The binder covered a mostly helical surface on its target, a carrier domain-containing protein, where exposed aliphatic side chains lay among polar and acidic ones and a few loop residues.

The target sequence was: MPDAIETAARSALAQVLPQDLPPEAIDPDADLEHLGLTSLNKVLFLTSVCDRVQVGLHHFTEHDLAAMRTLGQVVTALSRHAEVH

The starting binder, a 125-residue nanobody, was: QVQLQESGGGLVQAGGSLRLSCTTSGFTSRNILLSWFRQAPGEEREFVGAIAWTFGITDYADSVKGRFTISRDNAKNTFYLQMNSLKTEDTAVYYCAADSLSNLKIDDSSSYKYWGQGTQVTVSS

Structures and outcomes alike were computed, with predictions rather than assays deciding each verdict. Numbering ran sequentially along each chain and followed no antibody scheme. In each round, a script mutated the best binder so far, called the template.

At the start, binder L33 in CDR1 rested on target L40 and L44. In CDR2, F55 lay against target V43, L57 and L65, I57 against target S39 and L40, and D59 against target L40. In CDR3, L101 covered target V43, L44 and T47, while S102 met target T47, S48 and D51. Binder L104 reached target A12, Q15, V16, L44 and S48, and binder I106 touched target L44.

Relative to the starting template, I57D in round 1 made the predicted interaction neither stronger nor weaker. The aspartate kept the isoleucine's contacts with target S39 and L40 and added a hydrogen bond to that serine, while binder I106 lost touch with target L44. The new bond may have offset the loss of hydrophobic surface. The template stayed as it was.

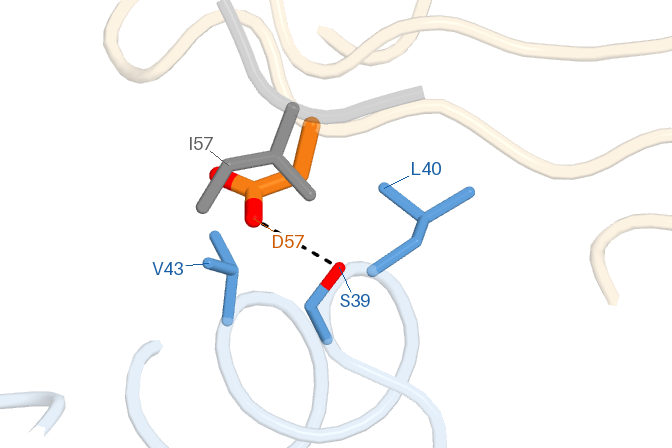
I57D beside target S39, L40 and V43, with the old side chain in gray, the new one in orange and target residues in blue. Here and below, any dashes link polar atoms that lie close in one sampled model; some don't hold up in repeat predictions, and the text doesn't count them.

In round 2, predicted binding after F55L deteriorated. The phenylalanine had lain on a hydrophobic patch formed by target V43, L57 and L65, and with leucine the binder could not be placed reliably. Since leucine is also hydrophobic, the result suggested that the ring's reach or flat shape mattered. F55 was retained.

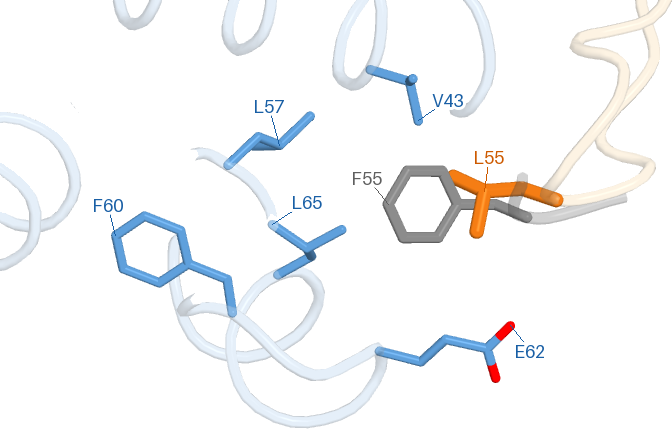
F55L with target V43, L57, F60, E62 and L65.

Engineered into the template in round 3, F55Y+S102A tightened modelled binding. The tyrosine kept the contacts with target V43, L57 and L65, added target E62, and hydrogen-bonded to the backbone of target F60. In CDR3, alanine still sat against target T47 and S48 but gave up the serine's hydrogen bond to target D51. A ring anchored by its hydroxyl was a plausible source of the gain, although neither mutation was tested alone. Both entered the template.

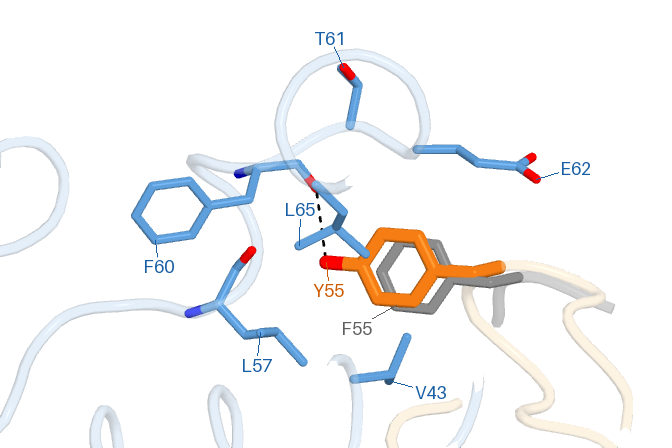
F55Y with target V43, L57, F60, T61, E62 and L65.

Against this new template, Y55G+I57V in round 4 made the predicted interaction much weaker. No dependable binding arrangement emerged. Glycine removed the ring and its hydrogen bond, while valine shortened a side chain that had touched target S39, L40 and E62. Losing the tyrosine seemed the larger disturbance, but the two effects could not be separated. The pair was dropped.

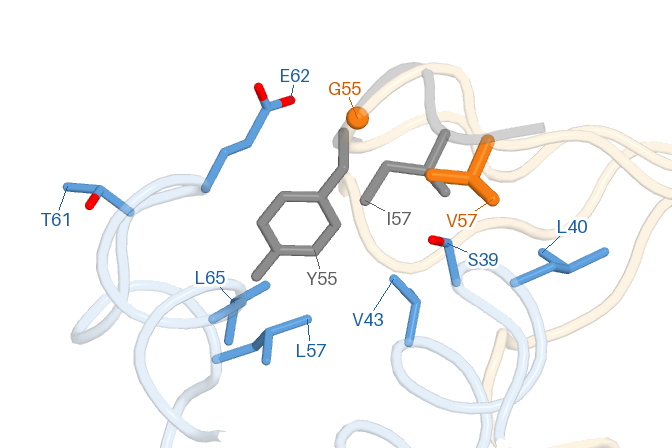
Y55G+I57V with target S39, L40, V43, L57, T61, E62 and L65.

Computed binding after L104D, in round 5, deteriorated sharply. The CDR3 leucine had nestled among target A12, Q15 and V16 on one helical stretch and target L44, F45 and S48 on another. Aspartate only grazed target Q15 and V16. A carboxylate is costly to strip of water, which probably made it a poor occupant of this largely nonpolar site. L104 stayed.

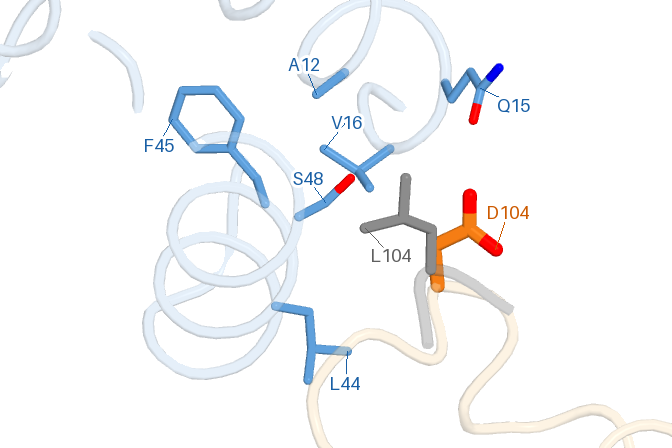
L104D with target A12, Q15, V16, L44, F45 and S48.

Introduced together in round 6, Y55Q+L104F greatly loosened predicted binding and left the binder's placement uncertain. Glutamine offered hydrogen bonding but no aromatic face for target V43, L57 and L65, and phenylalanine may have been too bulky for the leucine's site between the helices. Either or both could have been responsible, and neither was kept.

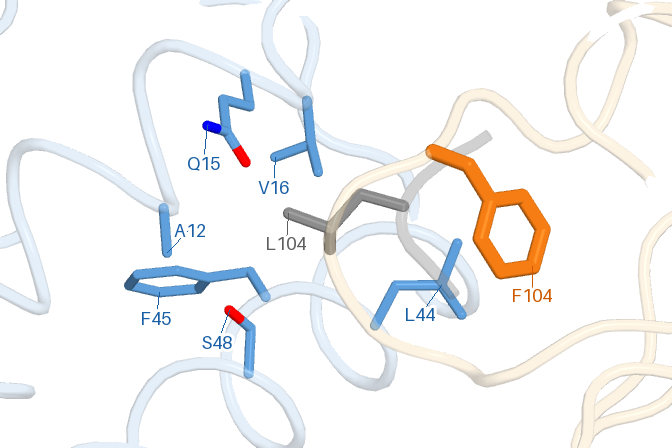
L104F with target A12, Q15, V16, L44, F45 and S48.

Relative to the template, T54V in round 7 made the modelled interaction stronger. Neither threonine nor valine at this CDR2 position made a consistent contact with the target, so the contacts did not explain the gain. Swapping a hydroxyl for a methyl might have influenced the loop that presented binder Y55. V54 was carried forward.

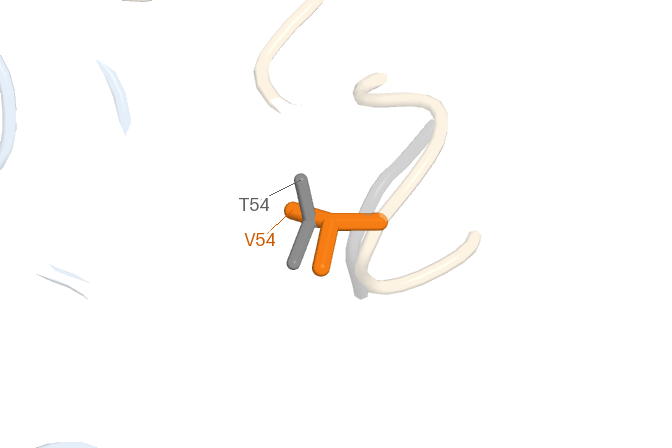
T54V, with no target residue near enough to be drawn.

In round 8, predicted binding after L104I deteriorated. Leucine had touched target A12, Q15, V16, L44 and S48, but isoleucine retained only target L44, and binder A102 lost target S48 as well. The two side chains are equal in size and similarly hydrophobic, so shape was the likely cause: isoleucine branches closer to the backbone and apparently fitted less deeply. The template kept leucine.

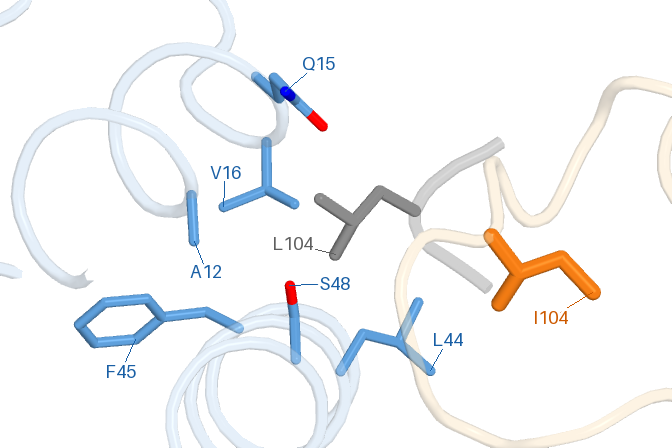
L104I with target A12, Q15, V16, L44, F45 and S48.

Built into the template in round 9, Y55K greatly loosened computed binding. The tyrosine had by then been contacting target V43, L57, T61, E62 and L65 while bonding to the backbone of target F60. Lysine gave no trustworthy complex. Any attraction to the acidic target E62 was presumably too little to replace the ring's packing, and the mutation was discarded.

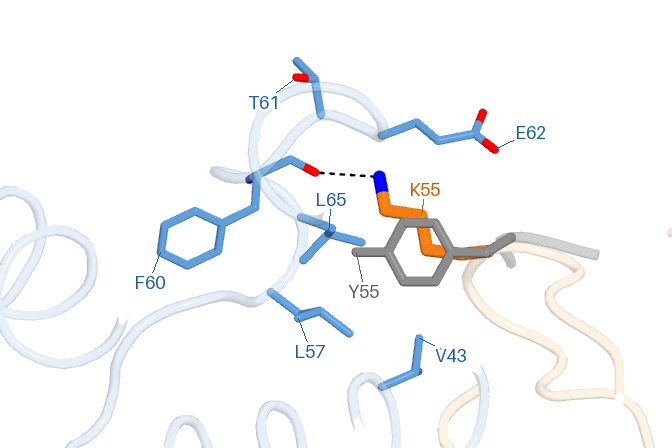
Y55K with target V43, L57, F60, T61, E62 and L65.

Compared with the template, I57V+L104G in round 10 made the predicted interaction weaker. Valine kept target S39 and L40 and traded target E62 for V43, while glycine merely brushed target L44. Elsewhere in CDR3, L101 lost target L44, A102 lost target T47 and S48, and I106 gained target N41. This pattern suggested that the leucine had helped seat the whole loop, though the valine's share was unknown. Neither mutation was adopted.

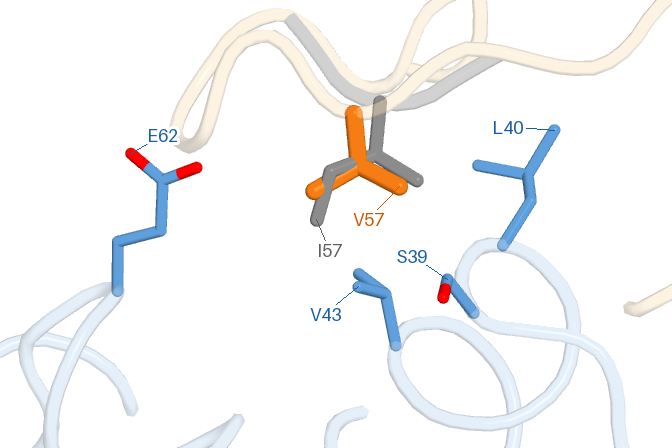
I57V with target S39, L40, V43 and E62.

Modelled binding after Y55R+A102G, in round 11, deteriorated severely, and the binder had no reliable position. Arginine put a flexible, charged side chain where the ring had covered hydrophobic residues. Glycine removed the methyl that had met target T47 and S48 and may also have made CDR3 floppier. The loss could not be assigned to either alone, and the template was unchanged.

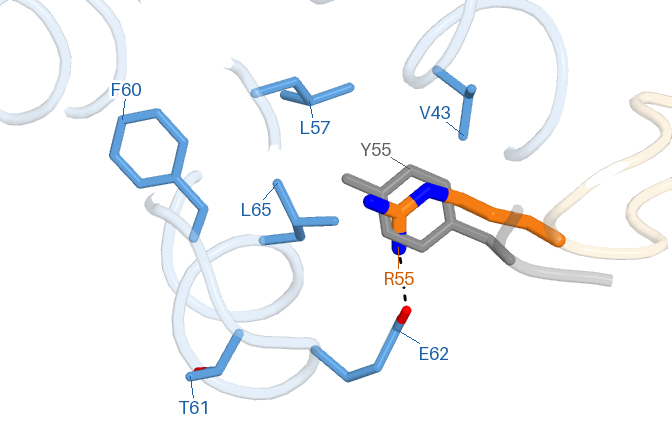
Y55R with target V43, L57, F60, T61, E62 and L65.

Engineered into the template in round 12, A50P+Y55Q greatly loosened predicted binding. There was no credible complex to inspect. Binder A50, at the base of CDR2, had only skimmed target L40, but proline could have distorted the backbone there. Glutamine again removed the aromatic ring, and again its effect was entangled with another mutation. Both were set aside.

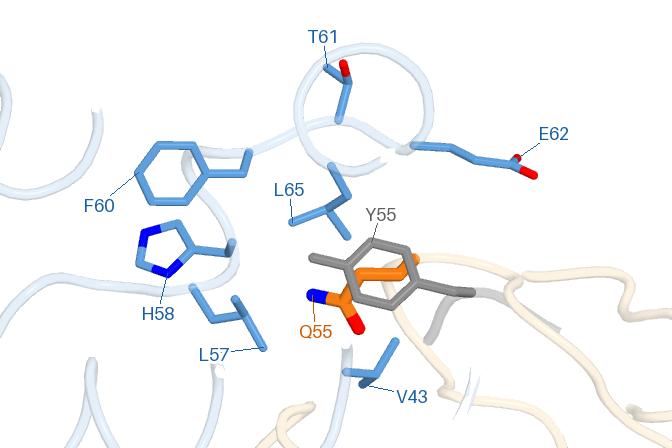
Y55Q with target V43, L57, H58, F60, T61, E62 and L65.

Relative to the template, Y55F+A102S in round 13 made the computed interaction much weaker. This undid round 3, now with V54 present. Phenylalanine still touched target V43, L57, E62 and L65 but lost target T61 and the bond to the backbone of target F60. Serine kept target T47 and S48 and recovered its bond to target D51. The two rounds suggested that these hydrogen bonds were not equally valuable, although the positions had again changed together. Y55 and A102 stayed.

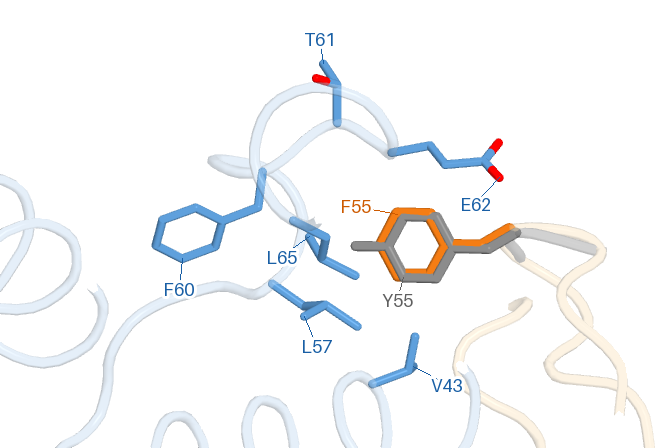
Y55F with target V43, L57, F60, T61, E62 and L65.

In round 14, predicted binding after I106M improved. The CDR3 isoleucine had reached only target L44, whereas methionine lay against both target L40 and L44. Its longer, unbranched side chain probably suited these leucines, which sat a helical turn apart. M106 joined the template.

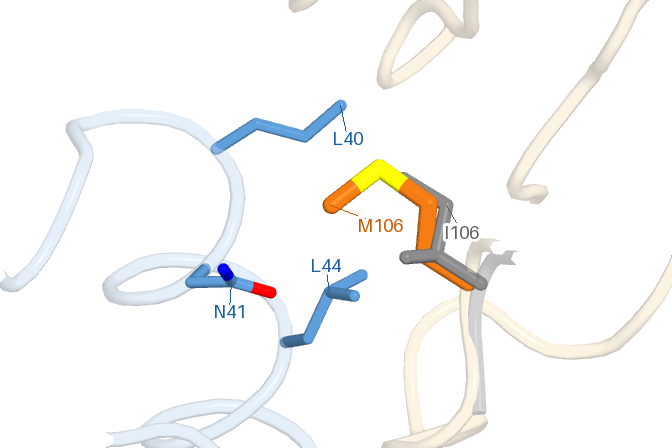
I106M with target L40, N41 and L44.

Placed in that template in round 15, A102L loosened modelled binding. Alanine had fitted against target T47 and S48. Leucine met target T47 and D51 instead, and binder L104 lost its contact with target A12. The added bulk may have propped CDR3 away from the helices. Alanine was retained.

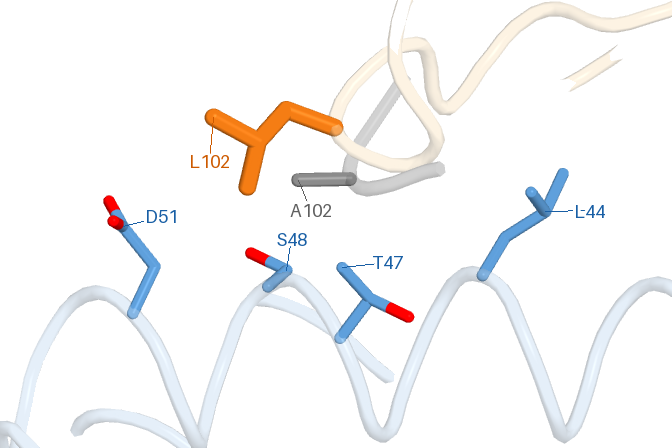
A102L with target L44, T47, S48 and D51.

Against the same template, M106Y in round 16 made the predicted interaction weaker. Tyrosine kept target L40 and L44 and added target N41, so lost contacts did not account for the decline. A rigid ring with a polar tip may have conformed to the leucines less well than methionine did. M106 remained.

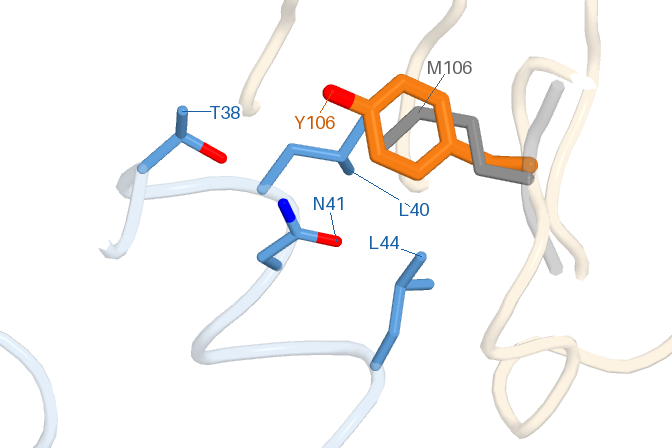
M106Y with target T38, L40, N41 and L44.

Computed binding after N31V, in round 17, deteriorated sharply. The CDR1 asparagine had only grazed target L57, and valine made no lasting contact, yet the interface rearranged. Binder I32 gained target T47, binder V54 gained target L57, binder L101 exchanged target V43 for S48, and binder A102 lost target T47 and S48. The asparagine may have supported a loop conformation that kept the binder aligned. It was left in place.

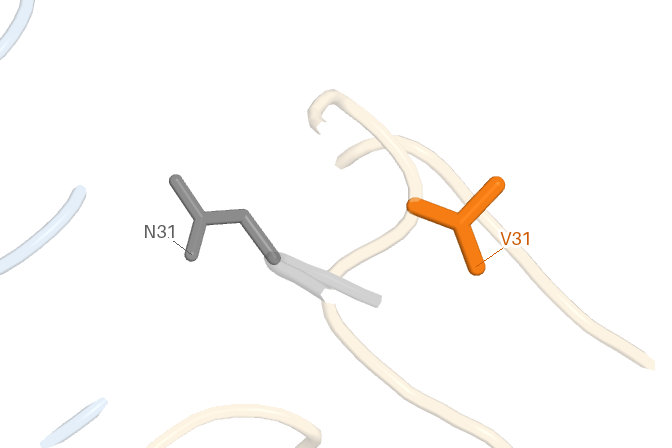
N31V, with the old binder laid onto the new pose and no target residue near enough to be drawn.

Engineered into the template in round 18, A50F greatly loosened predicted binding. Alanine had made only glancing contact with target L40, and with phenylalanine no convincing arrangement was found. The large ring probably crowded that leucine or the binder's own neighbouring side chains. The mutation was rejected.

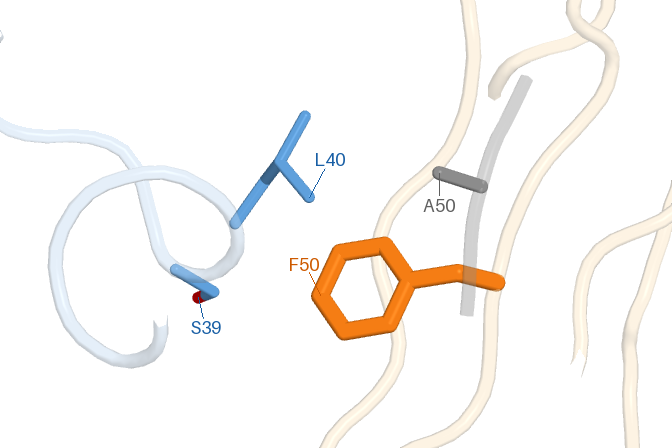
A50F with target S39 and L40.

The best design overall carried T54V+F55Y+S102A+I106M. It was predicted to bind far better than the starting nanobody, and its interface was modelled with confidence.

Its sequence was: QVQLQESGGGLVQAGGSLRLSCTTSGFTSRNILLSWFRQAPGEEREFVGAIAWVYGITDYADSVKGRFTISRDNAKNTFYLQMNSLKTEDTAVYYCAADSLANLKMDDSSSYKYWGQGTQVTVSS

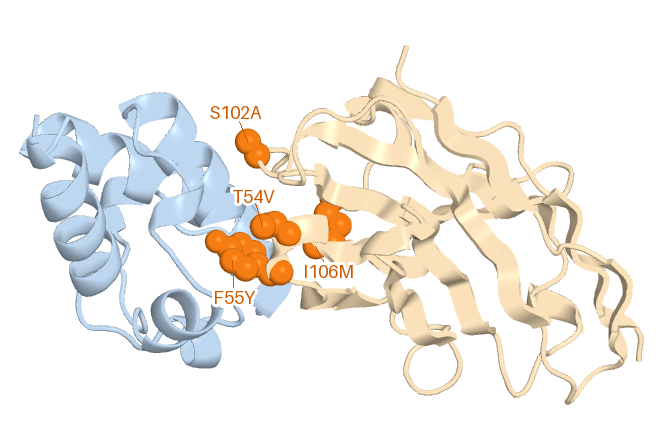
The whole final complex, with the target in pale blue, the binder in pale orange and the side chains that differ from the start as orange spheres.

The predictions favored a binder with two main anchors. One was tyrosine at 55, covering target V43, L57 and L65, touching target T61 and E62, and hydrogen-bonding to the backbone of target F60. The other was leucine at 104, fitted between target A12, Q15 and V16 and target L44 and S48. Around them, binder L33, L101 and a flexible M106 covered the hydrophobic helix face bearing target L40, V43 and L44, and binder D59 hydrogen-bonded to target T38. Small alanine was favored at binder 102 alongside Y55, valine was preferred at 54, and 57 tolerated aspartate in the starting design.

The predictions disfavored nonaromatic residues at binder 55, charge or altered branching at 104, added bulk at 50 or 102, and tyrosine at 106. They also argued against valine in place of binder N31, a residue that mattered to modelled binding despite having almost no contact with the target.